# Substitutions in a minibinder against a PAS domain-containing protein

Our target is a PAS domain-containing protein from a Gammaproteobacteria bacterium.

Here is the target sequence: MSKAEFNNKNLQILRERAELAMTKKSKSIEERSQLSWEETQRLLHELDVYRVELEMQNEELRKTQEELEEALDKYTDLYDYAPVGYLIVQSYGIISSANITAGIILGESRADLVGTSIQTYIAKQSQDEFYKLRRAVERKAGIQSCEIMMKRKGDASFRSRVDCIAVPGEDGSTACRVAFCGTNPVTF

And here is the starting minibinder: GKAALRRRIVDLMRQRGGIEPISLQELLDEIENEDLIRRILSLVQNADPQAPYFEVMDRIFALVDAN

The predicted pose of the binder on its target:
Amino acid sequence: MSKAEFNNKNLQILRERAELAMTKKSKSIEERSQLSWEETQRLLHELDVYRVELEMQNEELRKTQEELEEALDKYTDLYDYAPVGYLIVQSYGIISSANITAGIILGESRADLVGTSIQTYIAKQSQDEFYKLRRAVERKAGIQSCEIMMKRKGDASFRSRVDCIAVPGEDGSTACRVAFCGTNPVTF
Amino acid sequence: GKAALRRRIVDLMRQRGGIEPISLQELLDEIENEDLIRRILSLVQNADPQAPYFEVMDRIFALVDAN
């Protein structure tokens, strides 16, 4: 169904409901059967005014919908397609949230990342250093940073700067918002 | 002695995937309470051998933070 066909079908449904509501009022129509020409012209003018008002309201709604769509597009560009990977890491290292860029960098879909441990994506020699970063985030205000070796699915390790900040965890614990870059500067 | 207990804890944690537990070693060197060190040893000895490194480390630090 095309967008125009869908909108026309919705308009038809609304018209049918409005006509049914007018039919329920029509028991009083026989009381209005003696309208003068002046009364008829006045009512026609009032209907024209209501029509214009409704058209203005519909245009305002359309503009508001466009503004909302633009804000959502901007959010998607700023978060999901940011040039860095974003993760939320809960207790025990469990990933609870990821942007699209994080999935690209780590070679996994966002859906497959969520629920796994970030340990899977950290090279063995850097796992303790990342753990120290997590502890520092829990004990200190502000951004904590380190440079570690990370692992892409099915691929060699790559060096990454990692920046973390504390955020509220899912169960009242402290979680970490992690930002990381994908590769050495040679690919940028 | 306390040094032997610390060494045993570190050795047990190293066996979990060969990760060198530098942060744990630094933590243990700061603990003077022998009873707390023994409680940490018991925690590591009783932990599921398949438990991930981060999980066991979180439990150790939670135990220390509670004391």

All the structures and outcomes that follow are computed predictions, and none has been tested at the bench.

## E55L

For this binder, E55L is predicted to be binding-neutral. Position 55 sits in the binder's fourth helix, where glutamate rests against the target's Y92. Leucine does the same, which suggests that this contact has no need of a negative charge. The starting design remains our template, meaning the best design so far and the one on which we build each variant.

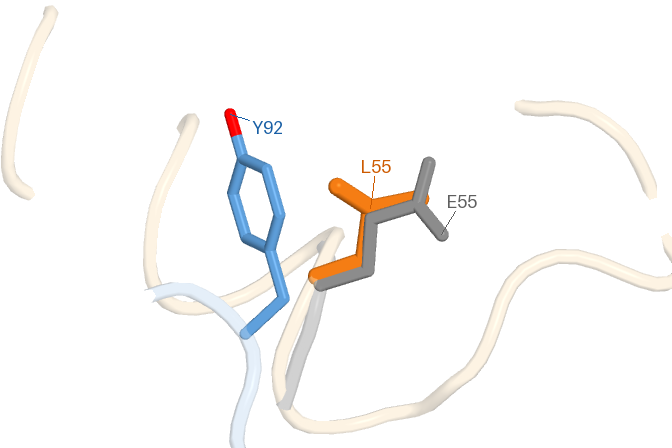
E55L beside the target's Y92, with the old side chain in gray, the new one in orange and the target residue in blue. These views use one predicted model apiece and draw its polar contacts as dashes; the description keeps to bonds found in a majority of the models.

## I37L

Following I37L, the complex shows improved predicted binding. Neither isoleucine nor leucine makes a lasting contact with the target from this spot in the binder's third helix, so the contacts don't explain the gain. Leucine generally suits helices better and may steady the fold. We carry I37L forward.

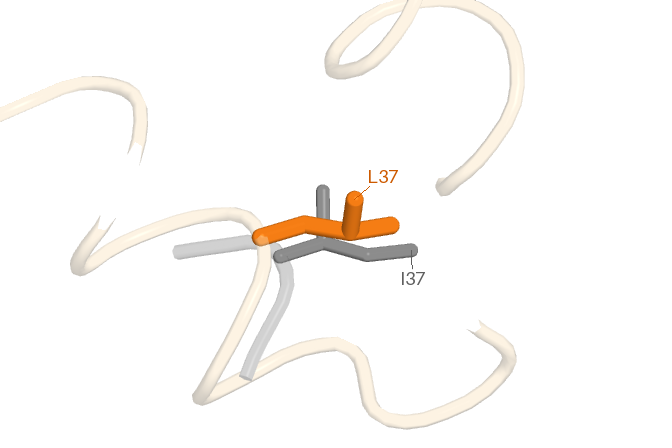
I37L in the binder, with no target residue near enough to draw.

## E55D

Once E55D is introduced, we expect a weaker binder. Aspartate keeps the charge but is one carbon shorter, and it no longer stays against the target's Y92. The binder's D58 also loses its hydrogen bond to the Y92 backbone, and its F54 loses touch with the target's I118. Reach seems to matter more than charge at position 55, and we keep the glutamate.

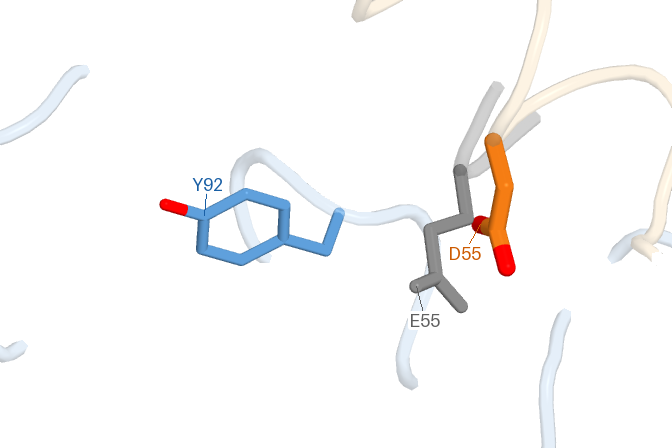
E55D, shown with the target's Y92.

## S23K

For this binder, S23K is predicted to hinder binding severely. Serine 23, in the binder's second helix, hydrogen-bonds to the target's D128 through both its backbone and its side chain. With lysine, the binder can't be placed reliably on the target, so we have no new contacts to read. A long side chain probably fits poorly where a small hydroxyl serves. The template stands.

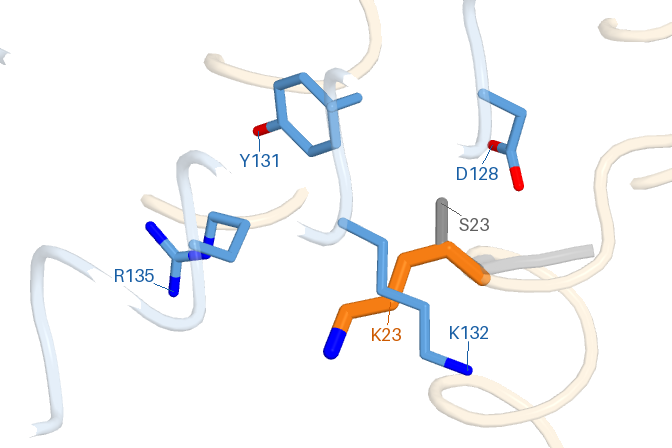
S23K laid onto the template's pose, among the target's D128, Y131, K132 and R135.

## Y53A and E55Q

Following Y53A and E55Q together, the modelled complex shows greatly impaired binding. In the template's fourth helix, Y53 lies against the target's D128 and hydrogen-bonds to it, while E55 touches the target's Y92. The variant has no trustworthy bound arrangement. Losing the tyrosine's ring and hydroxyl is a plausible cause, but we can't separate the two substitutions, and neither is kept.

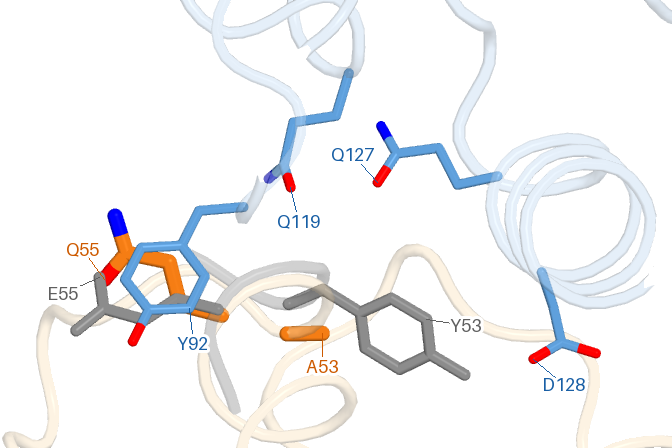
Y53A and E55Q laid onto the template's pose, with the target's Y92, Q119, Q127 and D128.

## L27E and P52G

Once L27E and P52G are introduced, the design is predicted to bind more tightly. In the binder's second helix, L27 has no persistent partner on the target, whereas glutamate forms a salt bridge with the target's R139. At binder loop position 52, proline and glycine alike only graze the target's Q119. The new charge pair is an appealing explanation, although a more flexible loop could also contribute. Both substitutions join the template.

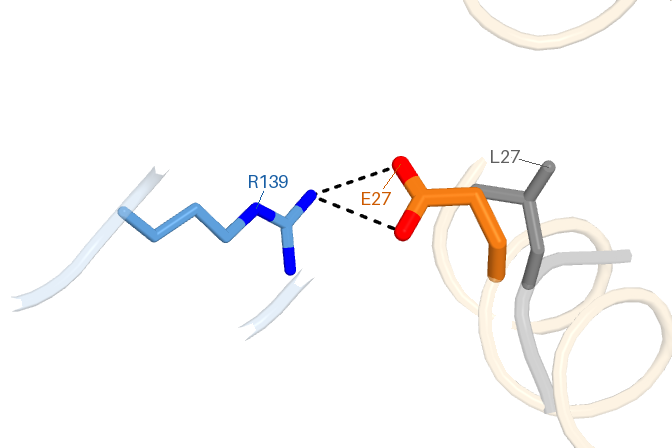
L27E, shown with the target's R139.

## F54I

For this binder, F54I strongly hinders predicted binding. From the binder's fourth helix, phenylalanine nestles among the target's I118, Q119, I122, Q127, F130 and Y131. Isoleucine keeps the backbone hydrogen bond to Q119 but touches only Q119 and Q127, leaving the hydrophobic partners behind. Contacts shift elsewhere too, but the simplest reading is that a smaller, branched side chain can't fill this pocket. We keep F54.

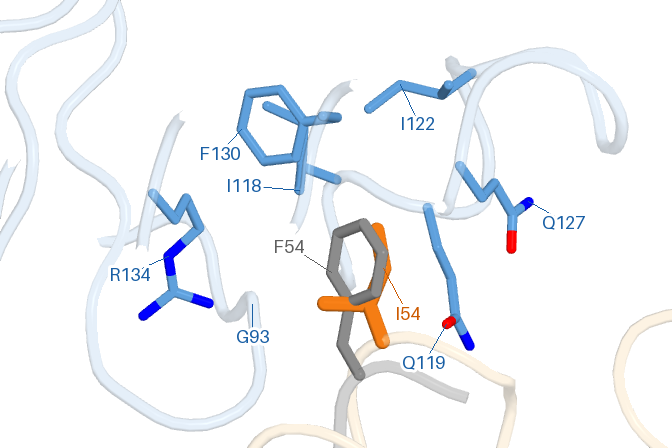
F54I amid the target's G93, I118, Q119, I122, Q127, F130 and R134.

## S23R

Following S23R, the complex shows sharply impaired binding in the prediction. Arginine keeps the backbone hydrogen bond to the target's D128 and lies against both D128 and K132, but serine's side-chain hydrogen bond is gone. So is the salt bridge from the binder's E26 to the target's K132. You might think a positive residue would suit a nearby aspartate, yet lysine and arginine both suggest that a compact hydrogen-bonding group matters more. Serine stays.

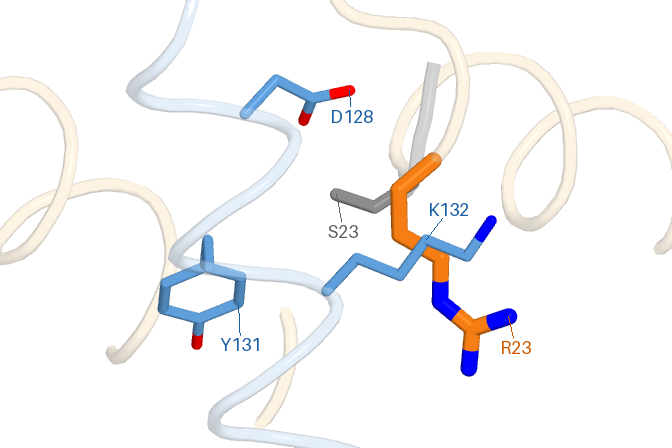
S23R next to the target's D128, Y131 and K132.

## F61R

Once F61R is introduced, we expect a much weaker binder. F61, in the binder's fourth helix, leans on the target's Y131 and R135. Arginine still touches R135, but it gives up Y131 and brings one positive charge close to another. Repulsion and lost aromatic packing probably both count against it, and the template keeps its phenylalanine.

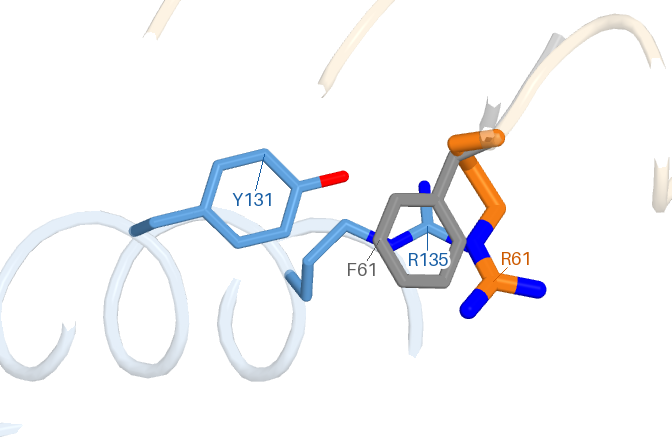
F61R, shown with the target's Y131 and R135.

## E27K

For this binder, E27K is computed to hinder binding greatly. The template's glutamate pairs with the target's R139, while lysine finds no stable partner. The likely reason is that we have turned attraction into repulsion beside a positive stretch of the target. That argues for charge mattering here, though it doesn't tell us how much L27E alone contributes. E27 remains.

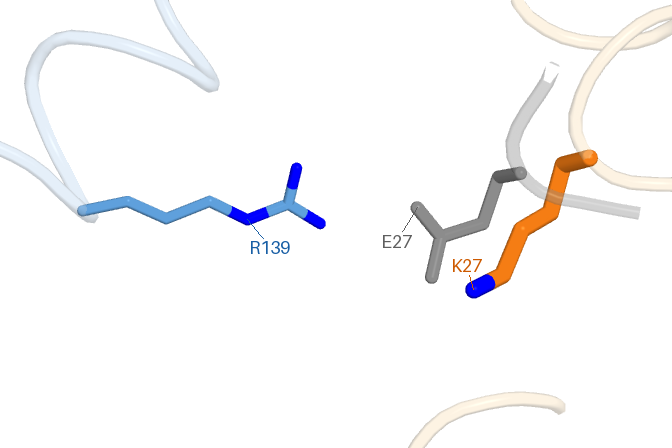
E27K, shown with the target's R139.

## D58M

Following D58M, predicted binding is heavily impaired. Aspartate 58, in the binder's fourth helix, is a polar hub: it hydrogen-bonds to the target's Y131 and to the backbone of Y92, and forms a salt bridge with R134. Methionine touches these same residues but makes none of those bonds. The binder's second helix also loses its salt bridges to the target's K132 and R139. Packing alone apparently can't replace this network, so we retain D58.

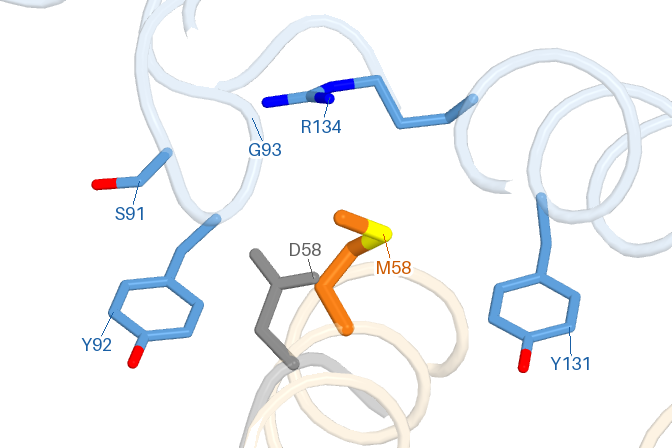
D58M among the target's S91, Y92, G93, Y131 and R134.

## G17F

Once G17F is introduced, the design becomes a tighter binder in the prediction. Glycine, in the binder's first helix, makes a backbone hydrogen bond to the target's K124, whereas phenylalanine merely brushes that residue. The contacts therefore don't account for the gain. Replacing a flexible glycine might firm up the helix, but that is conjecture. G17F enters the template.

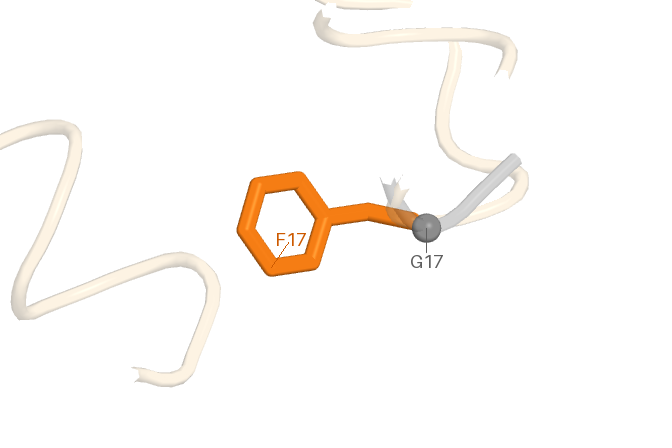
G17F in the binder, with no target residue close enough to show.

## E55R

For this binder, E55R is modelled as roughly binding-neutral. Arginine rests on the target's Y92, just as glutamate does. We have now seen negative, nonpolar and positive side chains fare about equally here, with the short aspartate falling behind, which fits the idea that reaching Y92 is what counts. The template keeps E55.

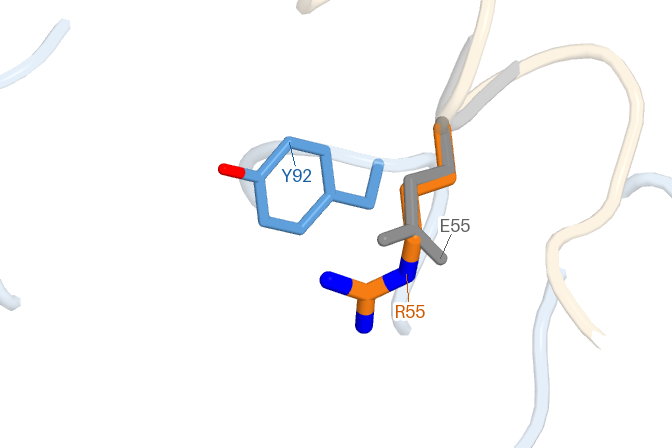
E55R beside the target's Y92.

## I19V and F54L

Following I19V and F54L, the complex shows impaired predicted binding. At binder loop position 19, valine holds on to the target's K124 but loses Q127. At position 54, leucine keeps the target's Q119, F130 and Y131 but loses Y92, I118, I122 and Q127. Both substitutions shrink a side chain and thin out the packing, so either could be responsible. We take neither forward.

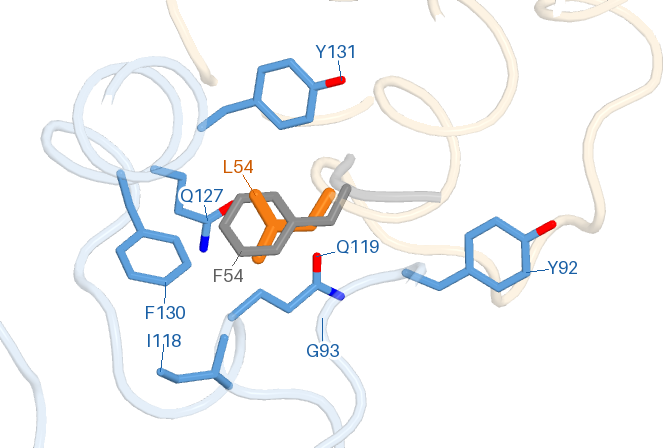
F54L with the target's Y92, G93, I118, Q119, Q127, F130 and Y131.

## F54W

Once F54W is introduced, the binder is expected to be weaker. Tryptophan keeps much of the pocket packing and hydrogen-bonds to the backbone of the target's Q127, but the backbone bond to Q119 disappears. The target's Y92 also loses its contacts with binder positions 54, 55 and 58. The larger ring seems to fit only at its neighbours' expense, and phenylalanine stays.

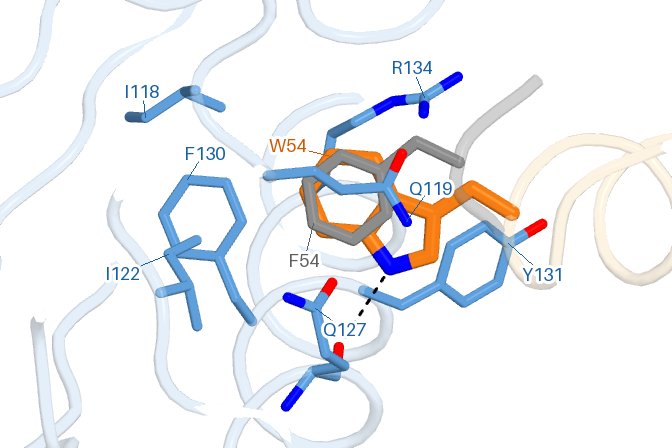
F54W amid the target's I118, Q119, I122, Q127, F130, Y131 and R134.

## Y53T

For this binder, Y53T is predicted to hinder binding by a wide margin. The tyrosine lies against the target's Q127 and D128 and hydrogen-bonds to D128. Threonine offers only a backbone hydrogen bond to the target's Q119, and the binder's I19 slips off the target's K124. Threonine has a hydroxyl too, but presumably holds it on too short a side chain to reach D128. We keep Y53.

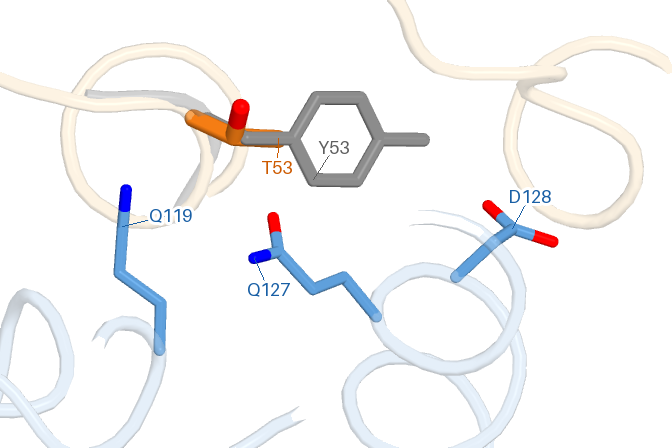
Y53T, shown with the target's Q119, Q127 and D128.

## G17F, L27E, I37L and P52G together

The best design overall carries these four substitutions. It is predicted to bind far better than the starting design, and its interface is modelled with confidence.

Here is its sequence: GKAALRRRIVDLMRQRFGIEPISLQEELDEIENEDLLRRILSLVQNADPQAGYFEVMDRIFALVDAN

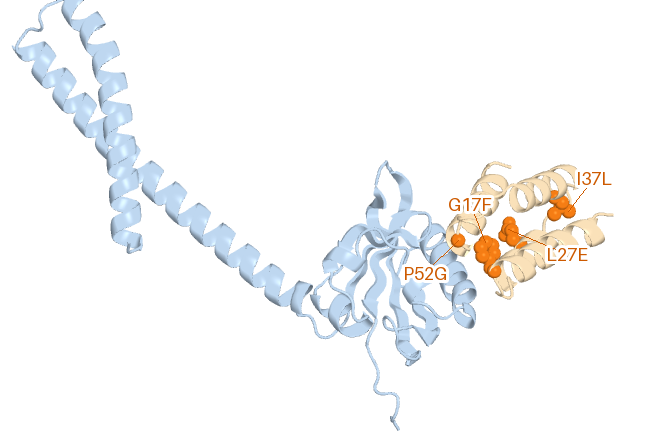
The whole complex, with the target in pale blue, the binder in pale orange and G17F, L27E, I37L and P52G as orange spheres.

So what does this target want from a binder? The predictions favor an interface carried largely by the binder's fourth helix. Position 54 prefers phenylalanine for the pocket around the target's I118, I122, F130 and Y131. Position 58 prefers aspartate, bonding to the target's Y92, Y131 and R134. Tyrosine at 53 reaches the target's D128, and phenylalanine at 61 covers its Y131 and R135. The binder's M57 and D65 also meet Y131 and R135, respectively, though no variant tests them.

In the second helix, the predictions favor a small serine at 23 for the target's D128, with acidic residues facing the nearby positive charges. The binder's E26 pairs with the target's K132, and glutamate is much preferred to lysine at 27, although its bridge to the target's R139 is not among the final design's steady contacts. The binder's I19 adds loop packing against the target's K124 and Q127. Position 55 accepts varied chemistry provided it reaches the target's Y92, and F17 and L37 are favored despite little or no target contact.

Finally, the predictions steer us away from positive side chains at binder positions 23, 27 and 61, from short ones at 53 and 55, from a nonpolar replacement at 58, and from either shrinking or enlarging the phenylalanine at 54.